# Fitting a nanobody to a cullin neddylation domain

How does a binder grip a helical surface where aromatic and aliphatic side chains lie among charged ones? It must cover the oily groups without stranding the polar ones away from water. The target here is a cullin neddylation domain-containing protein from Anisakis simplex.

Target sequence: MQNGKEQNRGRINLIGRLQLSTEPSHQAEHDDIIALRVFRIQEAIVKVMKVRKKCQSAQLQTELIELLKHMFQPSRKLIKEQIEWLIENRFIARDPSDFNTFLYVS

Starting nanobody: QVQLQESGGGLVQAGSSLRLACAATGSISGIISMGWYRQAPGKQRGMVAIILYFGITSYADSVKGRFTISRDNAKNTVYLQMNSLKPEDTATYYCHASALNTPDDDDPYYQYWGQGTQVTVSS

This is the structural model for those sequences.
Amino acid sequence: MQNGKEQNRGRINLIGRLQLSTEPSHQAEHDDIIALRVFRIQEAIVKVMKVRKKCQSAQLQTELIELLKHMFQPSRKLIKEQIEWLIENRFIARDPSDFNTFLYVS
Amino acid sequence: QVQLQESGGGLVQAGSSLRLACAATGSISGIISMGWYRQAPGKQRGMVAIILYFGITSYADSVKGRFTISRDNAKNTVYLQMNSLKPEDTATYYCHASALNTPDDDDPYYQYWGQGTQVTVSS
């Protein structure tokens, strides 16, 4: 909980300082927020899976929502999209014996 | 749009090291991952290493322990430190980035590729 007054600057400042407020600047701030949420969801998925090694889809969803709720309300659709992306890119895998179970890829 | 500029390739002897760099410019706020792929003549392009924004990495088995990917988020640059190079590492190395798409596209991600840099490892 750093600098509540500077929250927008700190949260959006992924590649530099906050931009001036204009119509393009508002779109850039929105895109930065979406990107940060994706980064946090990916980080959380990998961290949970690294600890658990094996985790059912429903359990993973519940744990991610709990872990992330202090920052934002993650959507189930966005979580599912990041899980699929991480599988495609070999960070995690589906259990061959149960497609609703994920495995950590070390 | 995102542009990727690679550097650092070359011809080296087996056992040597090289460091590749790839700088990303343009609409870079949406980049969720960067990485390196390689393609040798007669082979399919294959993943070498991927790094996520917060530093989580994945490597191909053939390079694990020898190659290290890192990312400088302030410069939007990724590096591939390649140690203990072998002749079988000879390939064109491509920088790759995945970025979030605009809301009105069917594909949730754009893929961006560099032009490639040649790495040749002689015995």

Nothing is measured in a lab: all structures and outcomes are computed. Numbering runs sequentially along each chain, without an antibody scheme. Every replacement is made in the binder, and each mutant is compared with its parent, the best design so far.

## 1. Position 98

Problem: In CDR3, Ser98 only grazes target Trp85. True or false: tryptophan in place of Ser98 costs some binding.

Solution: False; predicted binding is retained. The pose shifts, and the indole lies against target Trp85 and hydrogen-bonds to Asn89. These contacts bring no clear benefit, so the parent stays.

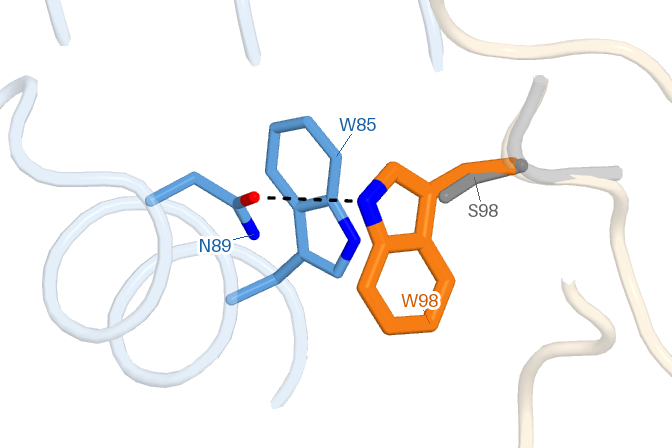
Tryptophan in place of Ser98 near target Trp85 and Asn89, with the old side chain gray, the new one orange and target residues blue. Here and below, any dashes link polar atoms that lie close in one sampled model; the description keeps to bonds found in a majority of the models.

## 2. Position 109

Problem: Tyr109 in CDR3 rests on target Trp85 and hydrogen-bonds to Gln82. Does glycine in its place enhance binding?

Solution: No, it reduces predicted binding, and no reliable pose emerges. Losing both the ring and its hydroxyl is the likely cause.

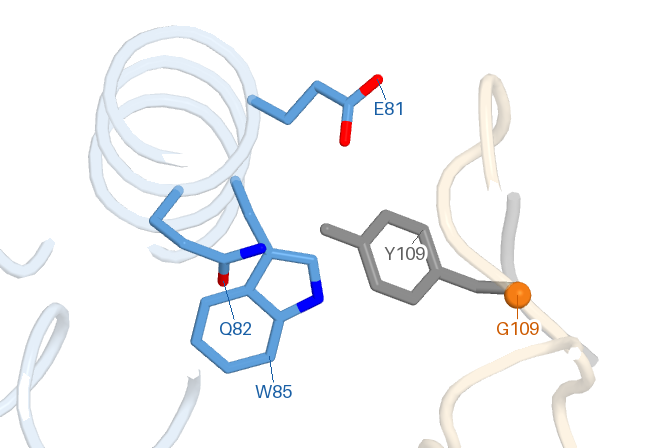
Glycine in place of Tyr109, with target Glu81, Gln82 and Trp85.

## 3. Positions 33 and 98

Problem: Ser33 in CDR1 sits against target Trp85, which Ser98 just brushes. Could isoleucine in place of Ser33, with alanine in place of Ser98, give a tighter hold?

Solution: No, the predicted hold is far looser, with no dependable pose. Isoleucine may crowd the indole, but this pair alone cannot assign blame.

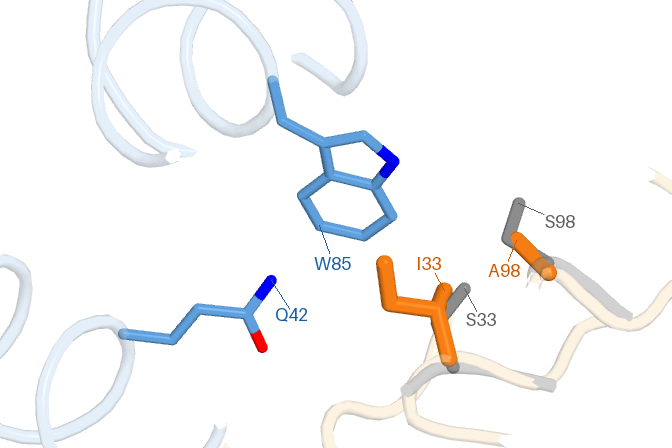
Isoleucine and alanine in place of Ser33 and Ser98, with target Gln42 and Trp85.

## 4. Position 56

Problem: Ile56 in CDR2 touches target Glu43, Val46 and Phe91. It is a basic question, but what does leucine in its place do to affinity?

Solution: It sharply reduces predicted affinity and leaves the pose uncertain. The two residues are isomers, so the fit probably depends on isoleucine's branching close to the backbone.

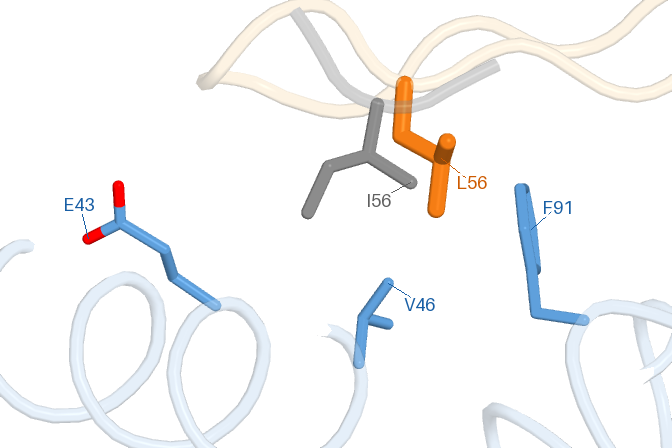
Leucine in place of Ile56, with target Glu43, Val46 and Phe91.

## 5. Position 33

Problem: Ser33 lies against target Trp85. Does methionine in its place improve binding, or is it a liability?

Solution: It is a large predicted liability, and the complex has no trustworthy pose. Like the isoleucine result, this suggests little spare room, even for a flexible side chain.

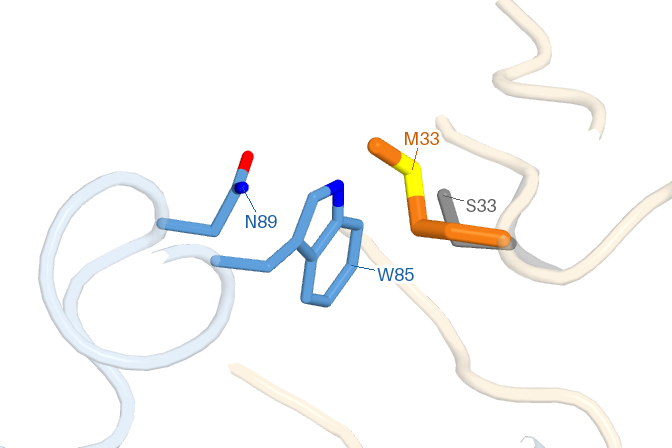
Methionine in place of Ser33, with target Trp85 and Asn89.

## 6. Position 98

Problem: Ser98 skims target Trp85. Before I order a mutant with only alanine in its place, should I expect better or worse binding than the parent's?

Solution: Neither; predicted binding is about the same, and the parent stays. The pose moves, but alanine also just skims target Trp85. This points to Ile33 as the trouble in mutant 3.

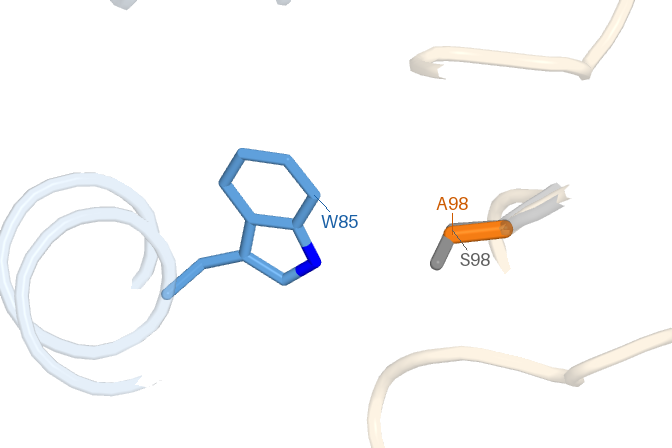
Alanine in place of Ser98, with target Trp85.

## 7. Positions 58 and 102

Problem: Ser58 in CDR2 touches target Phe91, while Thr102 in CDR3 has no lasting contact. True or false: asparagine in place of Ser58, with valine in place of Thr102, costs some binding.

Solution: False; predicted binding improves, and this mutant becomes the parent. In a shifted pose, Asn58 keeps the contact with target Phe91 and hydrogen-bonds to the backbone of Arg90. Val102 meets target Leu14 and Ile34. The amide's longer reach or valine's nonpolar surface could be responsible, as neither is tested alone.

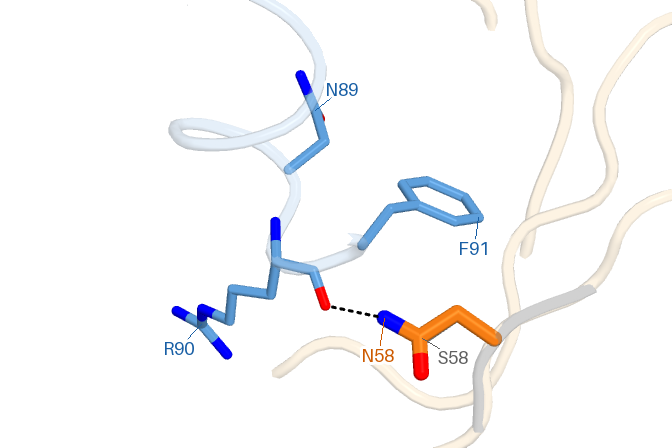
Asparagine in place of Ser58, with target Asn89, Arg90 and Phe91.

## 8. Position 53

Problem: Tyr53 in CDR2 leans on target Phe39. Does histidine in its place enhance binding?

Solution: No, predicted binding falls steeply, and no pose is convincing. The smaller, more polar ring probably covers the target's phenyl group poorly.

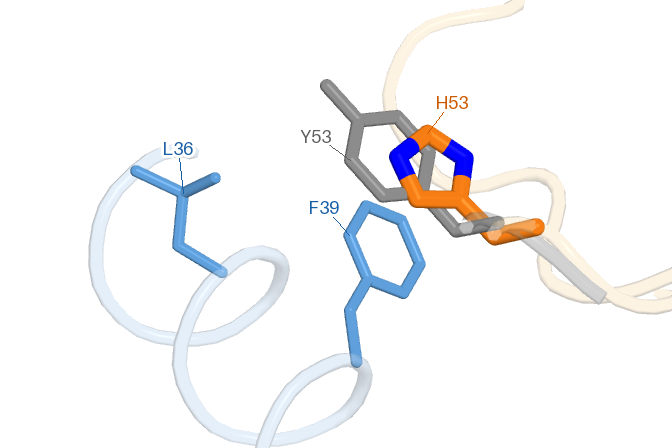
Histidine in place of Tyr53, with target Leu36 and Phe39.

## 9. Positions 33 and 109

Problem: Ser33 and Tyr109 both contact target Trp85. Could threonine in place of Ser33, with serine in place of Tyr109, tighten the hold?

Solution: No, the modelled hold is much looser and the pose unresolved. Added bulk at 33 and a missing ring at 109 both echo earlier losses, so either may be responsible.

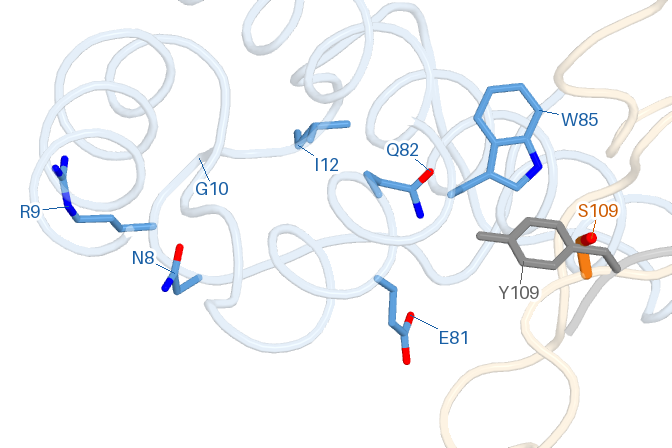
Serine in place of Tyr109, with nearby target residues including Glu81, Gln82 and Trp85.

## 10. Position 53

Problem: Tyr53 rests on target Phe39. What does phenylalanine in its place do to affinity?

Solution: It reduces predicted affinity, though less than histidine does. The ring still touches target Phe39, so the contacts do not explain the loss. The hydroxyl apparently matters too.

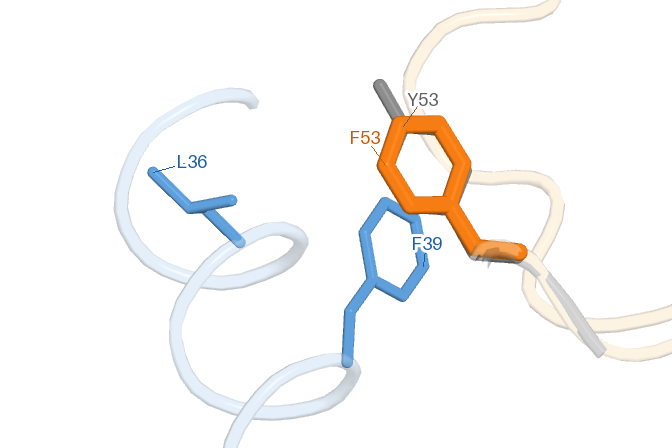
Phenylalanine in place of Tyr53, with target Leu36 and Phe39.

## 11. Position 107

Problem: Asp107 in CDR3 makes no steady target contact. Is threonine in its place an improvement or a liability?

Solution: Neither; it is predicted to be neutral, and the parent stays. Threonine also finds no partner, although the pose shifts and binder Ile50 meets target Asn89. The charge here seems dispensable.

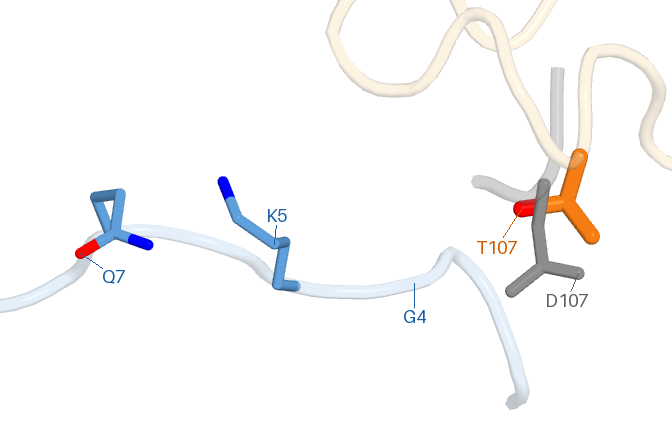
Threonine in place of Asp107, with target Gly4, Lys5 and Gln7.

## 12. Positions 52 and 112

Problem: Leu52 in CDR2 touches target Trp85 and Phe91, while Tyr112 in CDR3 has no regular partner. If I order isoleucine in place of Leu52, with asparagine in place of Tyr112, is binding better or worse?

Solution: Far worse in the prediction, with no reliable pose. Isoleucine may fit the two target rings badly, or Tyr112 may support the binder's loop; the effects cannot be separated.

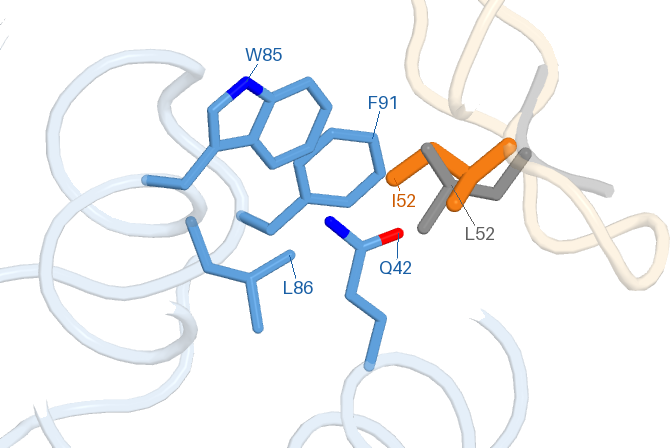
Isoleucine in place of Leu52, with target Gln42, Trp85, Leu86 and Phe91.

## 13. Position 53

Problem: Tyr53 lies on target Phe39. True or false: asparagine in its place costs some binding.

Solution: True; much predicted binding is lost, and the pose is in doubt. Together, the three replacements here suggest that a six-membered ring matters most and that its hydroxyl adds something further.

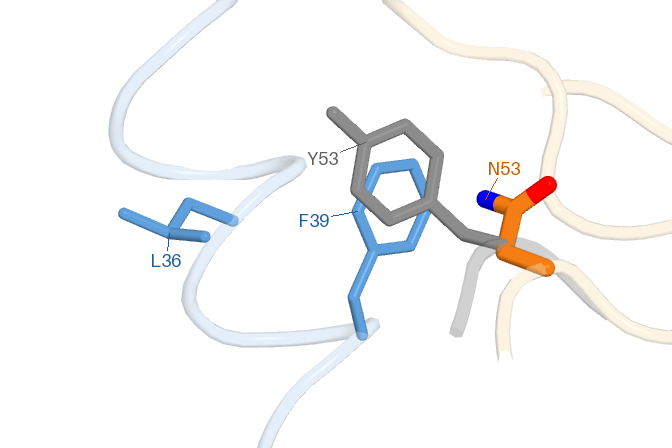
Asparagine in place of Tyr53, with target Leu36 and Phe39.

## 14. Positions 54 and 101

Problem: Phe54 in CDR2 contacts target Phe39, Arg40 and Glu43, while Asn101 in CDR3 has no stable contact. Does tyrosine in place of Phe54, with proline in place of Asn101, enhance binding?

Solution: No, it greatly reduces predicted binding, leaving no credible pose. The added hydroxyl may not fit, or proline may distort CDR3.

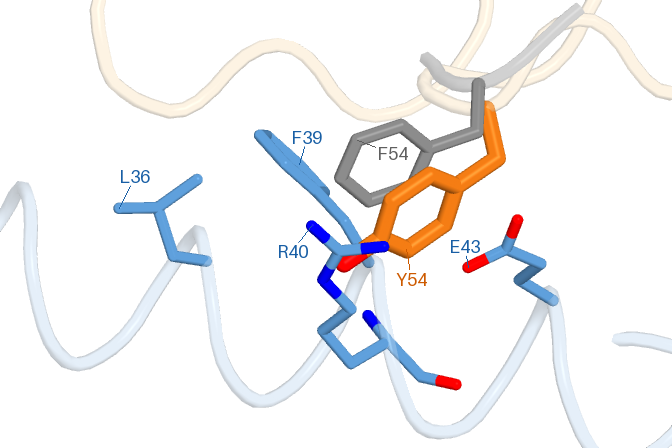
Tyrosine in place of Phe54, with target Leu36, Phe39, Arg40 and Glu43.

## 15. Position 103

Problem: Pro103 in CDR3 has no persistent target contact. Could glycine in its place give a tighter hold?

Solution: Yes, the predicted hold is tighter, and this mutant becomes the parent. Glycine has no steady contact either. The pose shifts and binder Ile50 reaches target Asn89, but that also happens in the neutral mutant 11. A freer backbone may let the loop settle better.

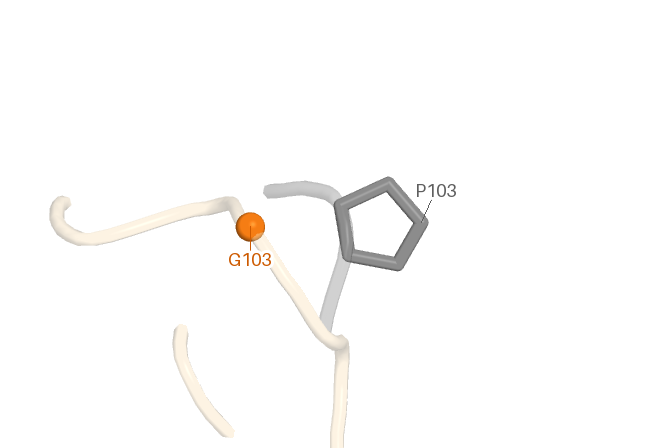
Glycine in place of Pro103, with no target residue near enough to draw.

## 16. Position 32

Problem: Ile32 in CDR1 sits against target Phe39 and Trp85. What does alanine in its place do to affinity?

Solution: It greatly raises predicted affinity, making this mutant the parent. Alanine still touches both rings, and the pose shifts. Binder Tyr53 gains target Leu36, Ile56 gains target Lys47, and Tyr109 hydrogen-bonds to target Gln42. Binder Phe54 leaves target Leu36, while Ser29 and Asn58 lose hydrogen bonds to target Asp32 and the Asn89 backbone, respectively. The smaller side chain probably lets the surrounding loops seat better.

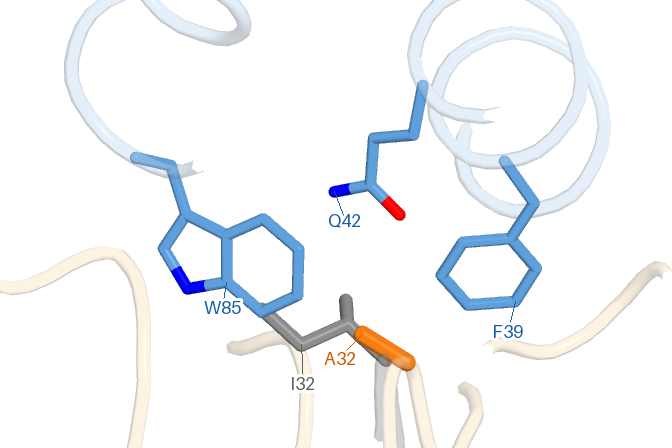
Alanine in place of Ile32, with target Phe39, Gln42 and Trp85.

## 17. Position 109

Problem: Tyr109 now hydrogen-bonds to target Gln42 and Gln82 and rests on Trp85. Does glutamate in its place improve binding, or is it a liability?

Solution: It is a severe predicted liability. The pose shifts, and glutamate makes no steady contact. Like glycine and serine, it presumably cannot stand in for a ring with a hydroxyl at its tip.

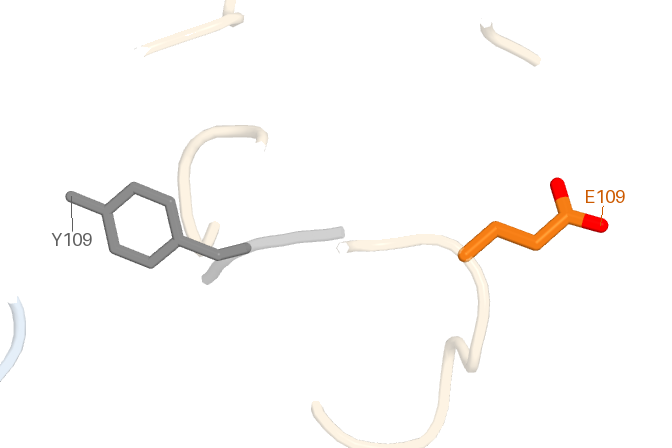
Glutamate in place of Tyr109, with no target residue drawn.

## What this target wants

The best design is mutant 16, which carries Ala32, Asn58, Val102 and Gly103. It has a confidently modelled interface and is predicted to bind far better than the start.

Final sequence: QVQLQESGGGLVQAGSSLRLACAATGSISGIASMGWYRQAPGKQRGMVAIILYFGITNYADSVKGRFTISRDNAKNTVYLQMNSLKPEDTATYYCHASALNVGDDDDPYYQYWGQGTQVTVSS

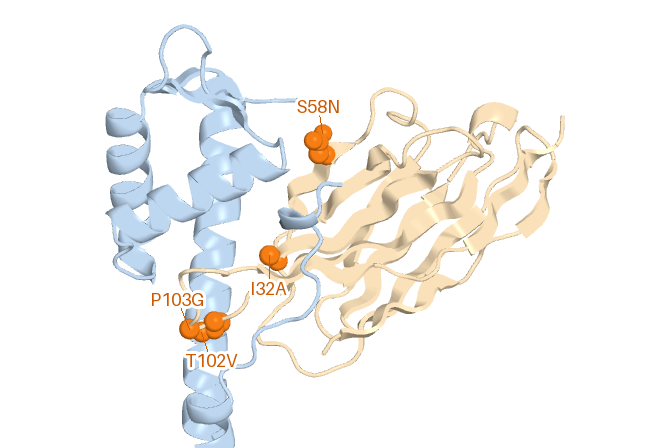
The final complex, with the target pale blue, the binder pale orange and side chains that differ from the start as orange spheres.

The predictions favor a close fit around target Phe39, Trp85 and Phe91. Binder positions 32 and 33 do best small, as alanine and serine. Tyrosine is preferred at 53, against target Leu36 and Phe39, and at 109, where it covers target Trp85 and bonds to two glutamines. Position 56 favors isoleucine over leucine. Leu52 and Phe54 also carry the interface and seem worth keeping, though each is changed only as part of a pair.

Around this core, binder Ile50 and Asn58 touch target Phe91. The nonpolar Leu100 and Val102 cover the target helix from Asp31 to Phe39, and binder Asp105 forms a salt bridge with target Lys77. Glycine is favored over proline at 103, while 98 and 107 tolerate the replacements tried.

The predictions argue against adding bulk at 33, replacing either interface tyrosine, or assuming that a similar side chain will fit equally well.